Client: The target is a thioredoxin-like protein from Agaricomycotina, possibly a single domain. What is its site like?

Target sequence: MPMSVYRSEKDGAWESIERRFEGMPLIVFSKTYCPYSRRAKALLASYNLSPAATIVEVDLRDDGDLIKHILTRLTGRGTFPNAILNGVSIGGSDDLHSLHAQGRLQEIIENAGIHTDGG

Starting minibinder: MSRERVREILEIAREAAREFAERIRERAESGESPEELRRQVMHFLILLMLWVLDKLREEAEASQ

In silico complex, binder last:
Amino acid sequence: MPMSVYRSEKDGAWESIERRFEGMPLIVFSKTYCPYSRRAKALLASYNLSPAATIVEVDLRDDGDLIKHILTRLTGRGTFPNAILNGVSIGGSDDLHSLHAQGRLQEIIENAGIHTDGG
Amino acid sequence: MSRERVREILEIAREAAREFAERIRERAESGESPEELRRQVMHFLILLMLWVLDKLREEAEASQ
């Protein structure tokens, strides 16, 4: 059996993909040079997340424009940063800072199964 | 990039989509709200996108 397609005989194809990303409930699509992306990542990091947010730096990938188009169709947001929590965009930098100021961001993150230790 | 490898990646994605669709049907029958089902579908689509794109990039790098 080729190693590239080998999986546990008990796992289906989606289960195998989902298990790979099981530790990725929070994904932040980001541009390394963008000040808003930097602030969003810093705010999220201040919560000491476990698991940590998965960062996708779209400006470092040759398929970044494709990712942007797909995210626009799926989430309605075509700008960065875009924080996706278990399939729902919880917004960009301003949205995250507003949730934080309201005292709601930690609860939203924890309800998604992510441990926090700060904020 | 090998055509055989690309076909293999896409067949795995197709199989994953079939499995996921069956699970969504089961969850709908068990009473999940339409809003929660939509969230689960969006989660699936984002993860599948990342998986497929990462696999295609890995294959392109291996062929260079």

Consultant: The site combines helices, strands and loops. The binder's first helix lies near target Trp14, while its second covers hydrophobic target residues including Phe21, Ile27, Phe29 and Leu74. All structures and binding outcomes here are computational estimates, not measurements.

Client: The first trial puts arginine in place of both Glu19 and Glu26 in the binder's first helix. What happens?

Consultant: Predicted affinity increases, and both replacements enter the working design. Glu19 hydrogen-bonds to the backbone of target Ala13 and Trp14; Arg19 instead forms a salt bridge with target Asp11. The binder shifts, and its His43 gains a hydrogen bond to the backbone of target Phe21. Position 26 makes no steady contact either way, but neither replacement can be credited alone.

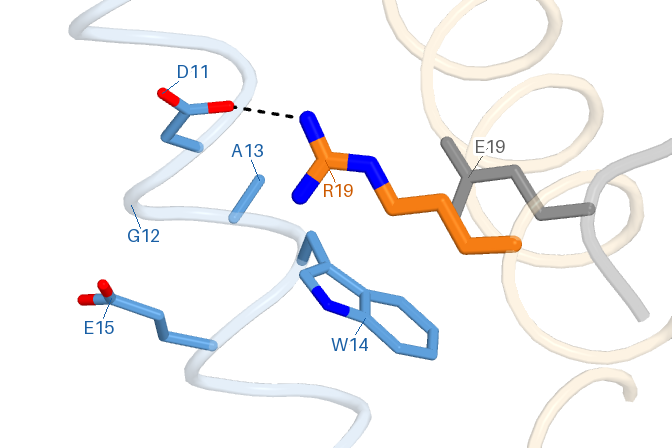
Arginine (orange) in place of Glu19 (gray), with target Asp11, Ala13 and Trp14 in blue. Only one of the repeated predictions is pictured each time, with dashes for its possible hydrogen bonds; the text counts only contacts that most of the models share.

Client: What about tyrosine in place of Ile12, with methionine in place of Ile46?

Consultant: The modelled interaction gets much weaker. Position 12 trades target Ala13 for Glu9, Trp14 and Ile17, while position 46, in the second helix, trades target Phe29 for Leu74 and Ile84. The binder moves and loses Arg19's salt bridge. Either side chain may fit poorly.

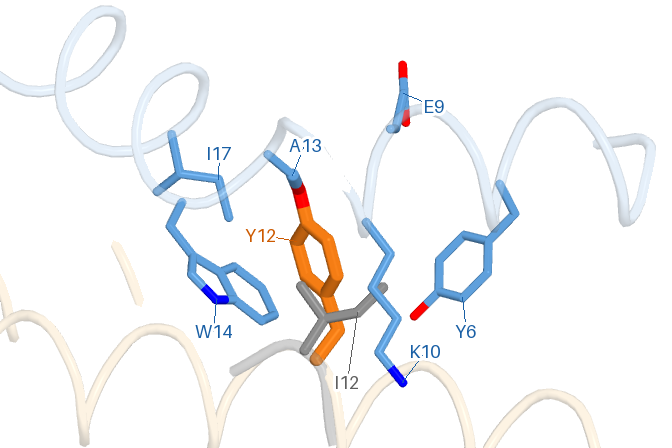
Tyrosine in place of Ile12, near target Glu9, Ala13, Trp14 and Ile17.

Client: And valine in place of Leu47, in the second helix?

Consultant: This is predicted to stabilize the complex, so it is kept. Leucine touches target Arg20, Phe21, Met24 and Ile27; valine touches only the first two, and binder Leu50 now reaches target Ile27. The smaller side chain may let the helix settle more comfortably.

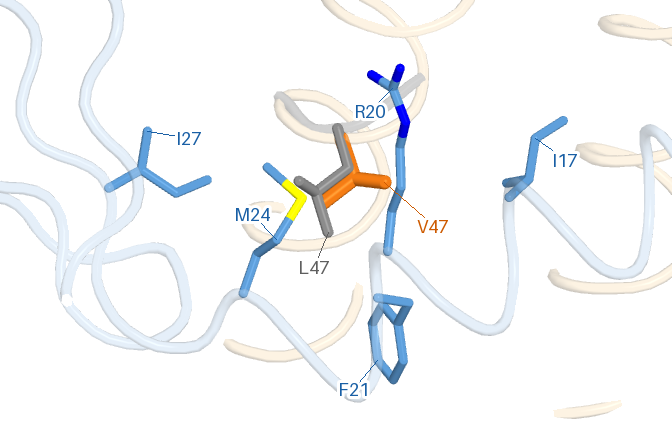
Valine in place of Leu47, near target Arg20, Phe21, Met24 and Ile27.

Client: How does glutamine in place of Ile12 fare?

Consultant: The modelled interaction gets stronger, and Gln12 joins the working design. Both residues rest against target Ala13, but binder Trp51 gains a hydrogen bond to target Ser16. A polar side chain may suit this spot near charged target residues, though its own contact does not explain the gain.

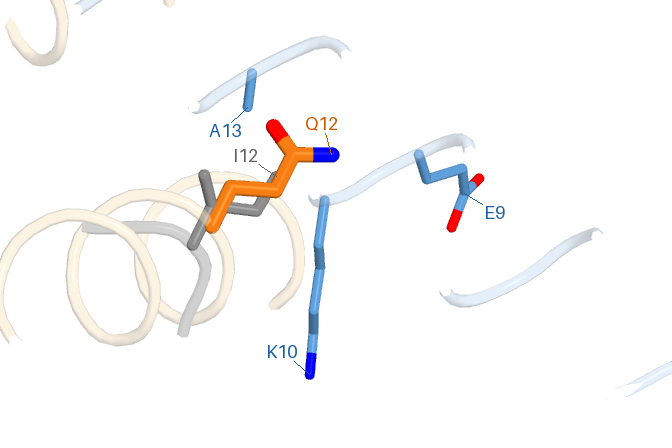
Glutamine in place of Ile12, near target Glu9, Lys10 and Ala13.

Client: What does valine in place of Arg23 do?

Consultant: Predicted affinity is about the same, so Arg23 stays. Valine keeps this first-helix position against target Trp14 but loses the salt bridge to target Glu18, suggesting that the charge pair adds little.

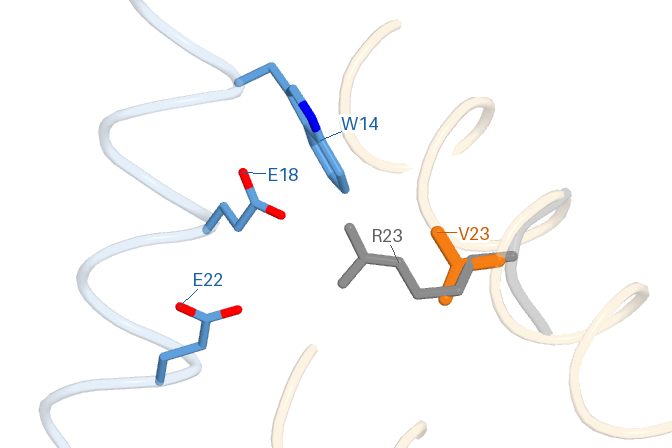
Valine in place of Arg23, near target Trp14 and Glu18.

Client: Suppose the second helix has asparagine in place of Met42 and glutamine in place of Asp54?

Consultant: The modelled interaction holds steady, and neither is adopted. Asn42 exchanges methionine's packing against target Leu74 for a hydrogen bond to its backbone. Gln54 gives up salt bridges to target Arg20 and Arg61. New contacts from binder Ile46 and Met49 to target Leu71 and Ile67, respectively, may compensate.

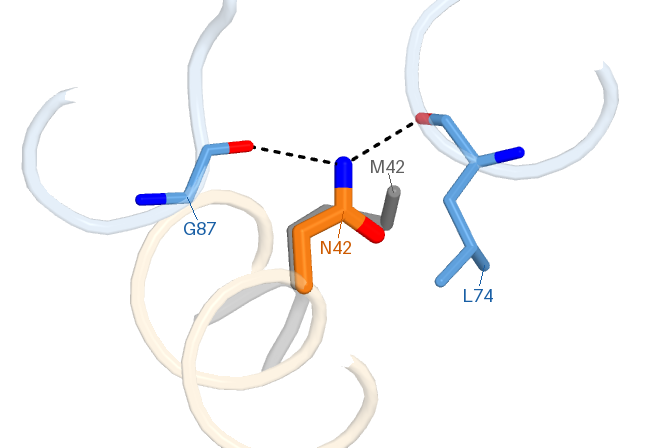
Asparagine in place of Met42, near target Leu74 and Gly87.

Client: What about methionine in place of His43, with isoleucine in place of Trp51?

Consultant: The pair is predicted to destabilize the complex greatly. Met43 still touches target Phe21 but cannot make histidine's hydrogen bond to it. Ile51 loses tryptophan's hydrogen bond to target Ser16 and its packing against target Ala13 and Arg20. Binder Arg19's salt bridge also disappears. The lost polar contacts probably matter, but the two effects cannot be separated.

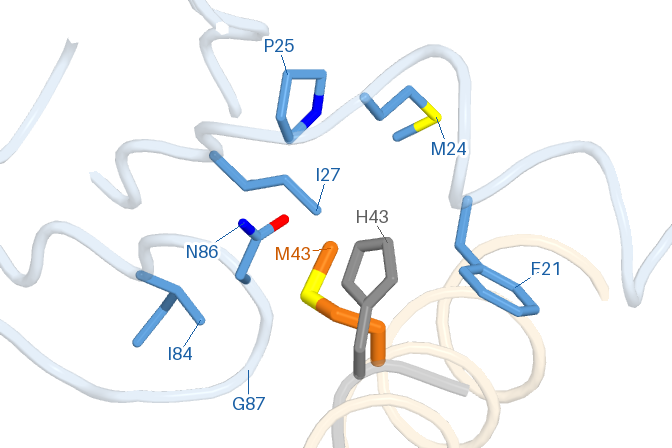
Methionine in place of His43, near target Phe21, Ile27, Asn86 and Gly87.

Client: And serine in place of Ala16, in the first helix?

Consultant: Predicted affinity hardly moves, so alanine remains. Both small side chains sit against target Trp14, and the added hydroxyl finds no hydrogen-bond partner on the target.

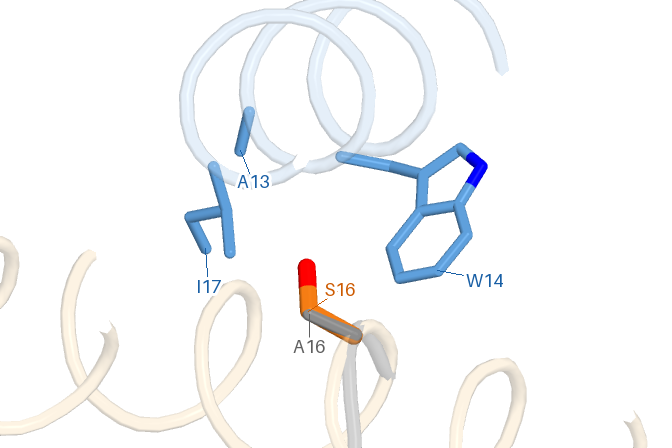
Serine in place of Ala16, near target Ala13, Trp14 and Ile17.

Client: What comes of isoleucine in place of Leu50?

Consultant: The complex is predicted to be about as stable, and leucine stays. Isoleucine loses target Val56 but still covers Ile27 and Phe29 on the target's strands, which seems to be enough hydrophobic contact.

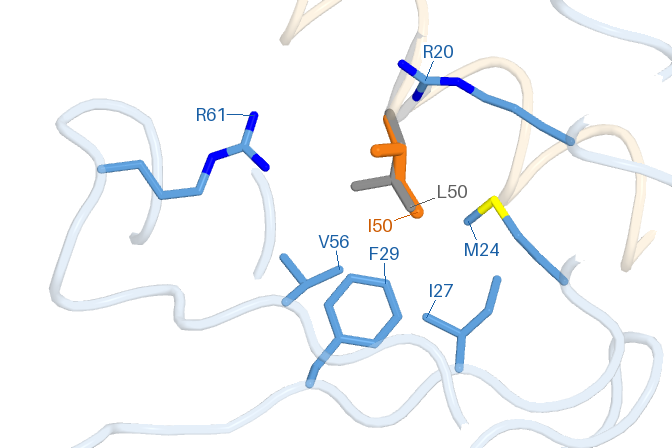
Isoleucine in place of Leu50, near target Ile27, Phe29 and Val56.

Client: How about aspartate in place of Glu15?

Consultant: The modelled interaction is essentially unchanged, so Glu15 remains. Either acidic side chain reaches from the first helix to target Lys10, so length appears unimportant.

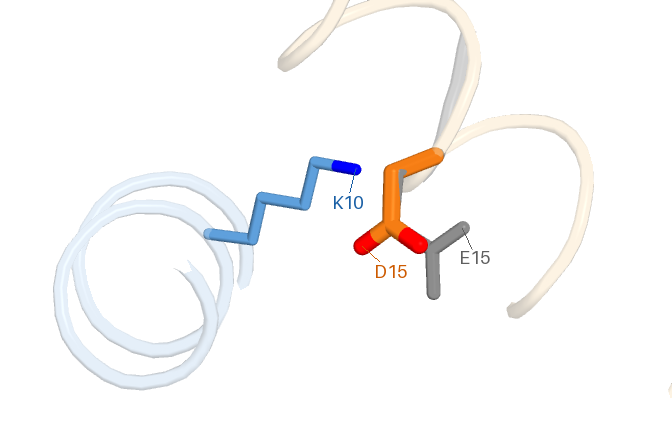
Aspartate in place of Glu15, near target Lys10.

Client: And a trial combining aspartate in place of Glu15 with histidine in place of Gln40?

Consultant: Predicted affinity stays level, and neither is kept. Asp15 again meets target Lys10, while position 40 only grazes target Phe21 with either side chain.

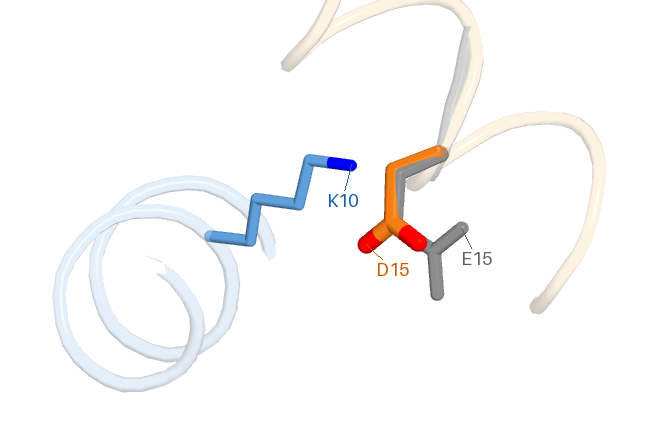
Aspartate in place of Glu15, beside target Lys10.

Client: What happens with lysine in place of Arg19 and asparagine in place of Leu53?

Consultant: Predicted affinity decreases. Lys19 preserves the salt bridge to target Asp11 and the contact with target Trp14. Asn53 hydrogen-bonds to target Asp63 but loses leucine's packing against target Ile67. That hydrophobic loss is a plausible cause, although lysine may contribute.

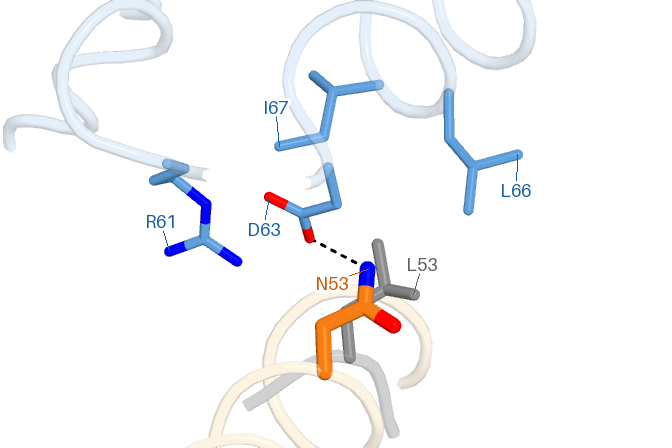
Asparagine in place of Leu53, near target Asp63 and Ile67.

Client: What does phenylalanine in place of His43 do?

Consultant: The modelled interaction gets weaker. The new ring still lies against target Phe21 and Asn86 but cannot donate a hydrogen bond to the former's backbone. Binder Met42 also loses target Gly87, and new contacts from binder Arg39 and Phe44 do not compensate. This single replacement suggests that histidine's hydrogen bond matters.

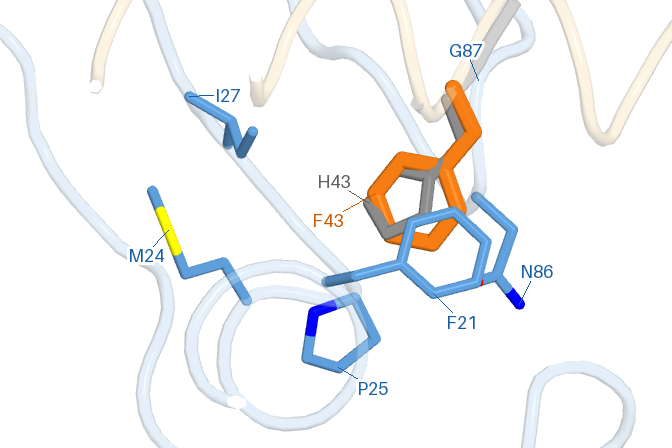
Phenylalanine in place of His43, near target Phe21, Asn86 and Gly87.

Client: And leucine in place of Met42?

Consultant: There is no appreciable change in predicted affinity, so methionine stays. Leucine keeps target Gly87 but loses target Leu74, perhaps offset by binder Met49 reaching target Ile67.

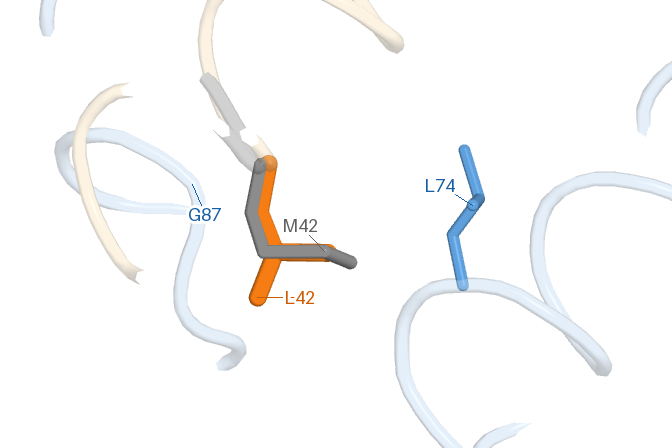
Leucine in place of Met42, near target Leu74 and Gly87.

Client: How about leucine in place of Phe20, with isoleucine in place of His43?

Consultant: Predicted affinity decreases sharply. Phe20 nestles against target Trp14 and Phe21, whereas leucine merely brushes the tryptophan. Ile43 retains histidine's neighbours but lacks its hydrogen bond. Losing aromatic packing and that bond together may explain the large drop.

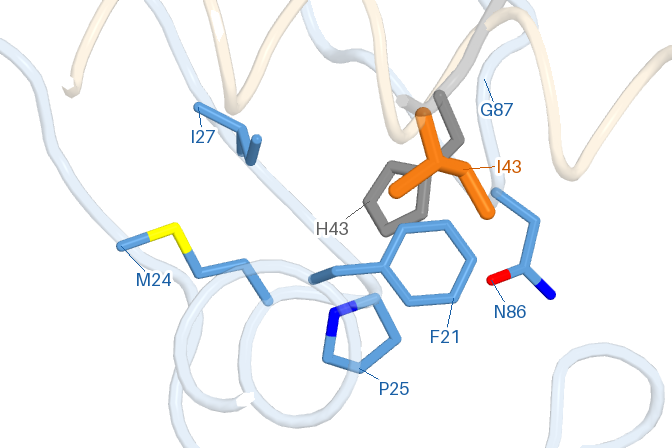
Isoleucine in place of His43, near target Phe21 and Asn86.

Client: What about lysine in place of Arg23?

Consultant: The modelled interaction is much the same, and arginine remains. Lysine, also long and positive, reproduces both the packing against target Trp14 and the salt bridge to target Glu18.

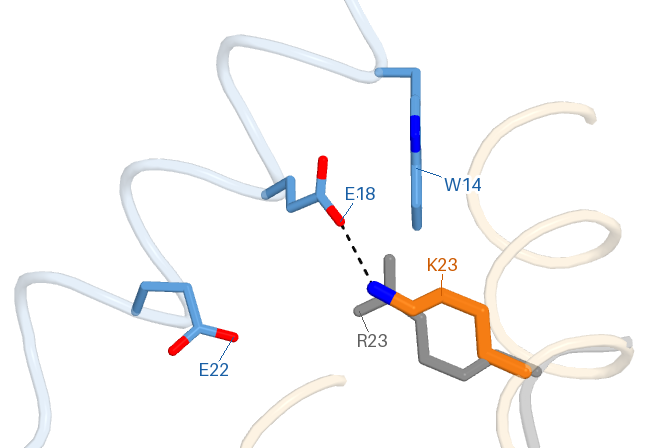
Lysine in place of Arg23, near target Trp14 and Glu18.

Client: And valine in place of Leu50?

Consultant: Predicted affinity is comparable, so leucine stays. Valine loses target Ile27 and Val56 but keeps Phe29, the one target contact shared by all three side chains tried here.

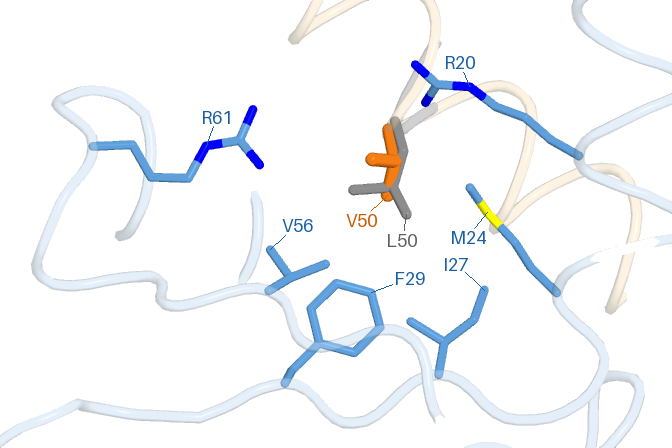
Valine in place of Leu50, near target Ile27, Phe29 and Val56.

Client: Which design is best overall?

Consultant: The working design from the fourth trial, carrying Gln12, Arg19, Arg26 and Val47. Its modelled interaction is far stronger than the starting design's, and its interface is predicted with confidence.

Final sequence: MSRERVREILEQAREAARRFAERIRRRAESGESPEELRRQVMHFLIVLMLWVLDKLREEAEASQ

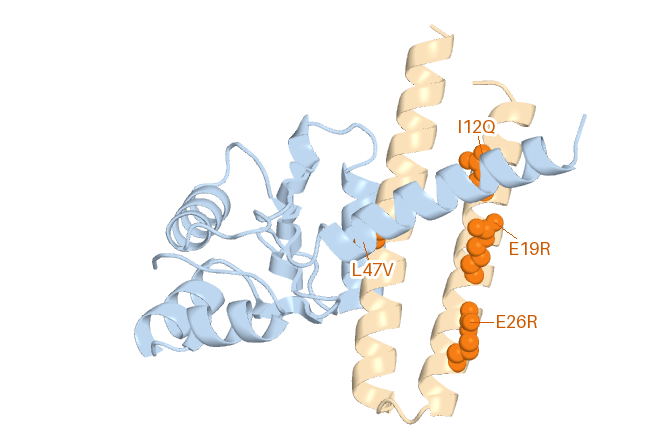
The whole final complex, with the target pale blue, the binder pale orange and side chains that differ from the start as orange spheres.

Client: So what does this target want from a binder?

Consultant: On the binder's first helix, the predictions favor glutamine at 12 and, judging from paired replacements, a positive residue at 19 facing target Asp11 and an aromatic ring at 20 against target Trp14 and Phe21.

On the second helix, they favor histidine at 43, hydrogen-bonded to the backbone of target Phe21, and compact valine at 47. Binder Ile46, Trp51 and Leu53 supply hydrophobic packing that seems worth keeping, though each is changed only alongside another residue. Binder positions 15, 16, 23, 40, 42, 50 and 54 tolerate the replacements tried.

Above all, the predictions argue against a purely hydrophobic residue at 43. Less certainly, they discourage a bulky ring at 12, smaller side chains at 20 or 51, and a polar one at 53.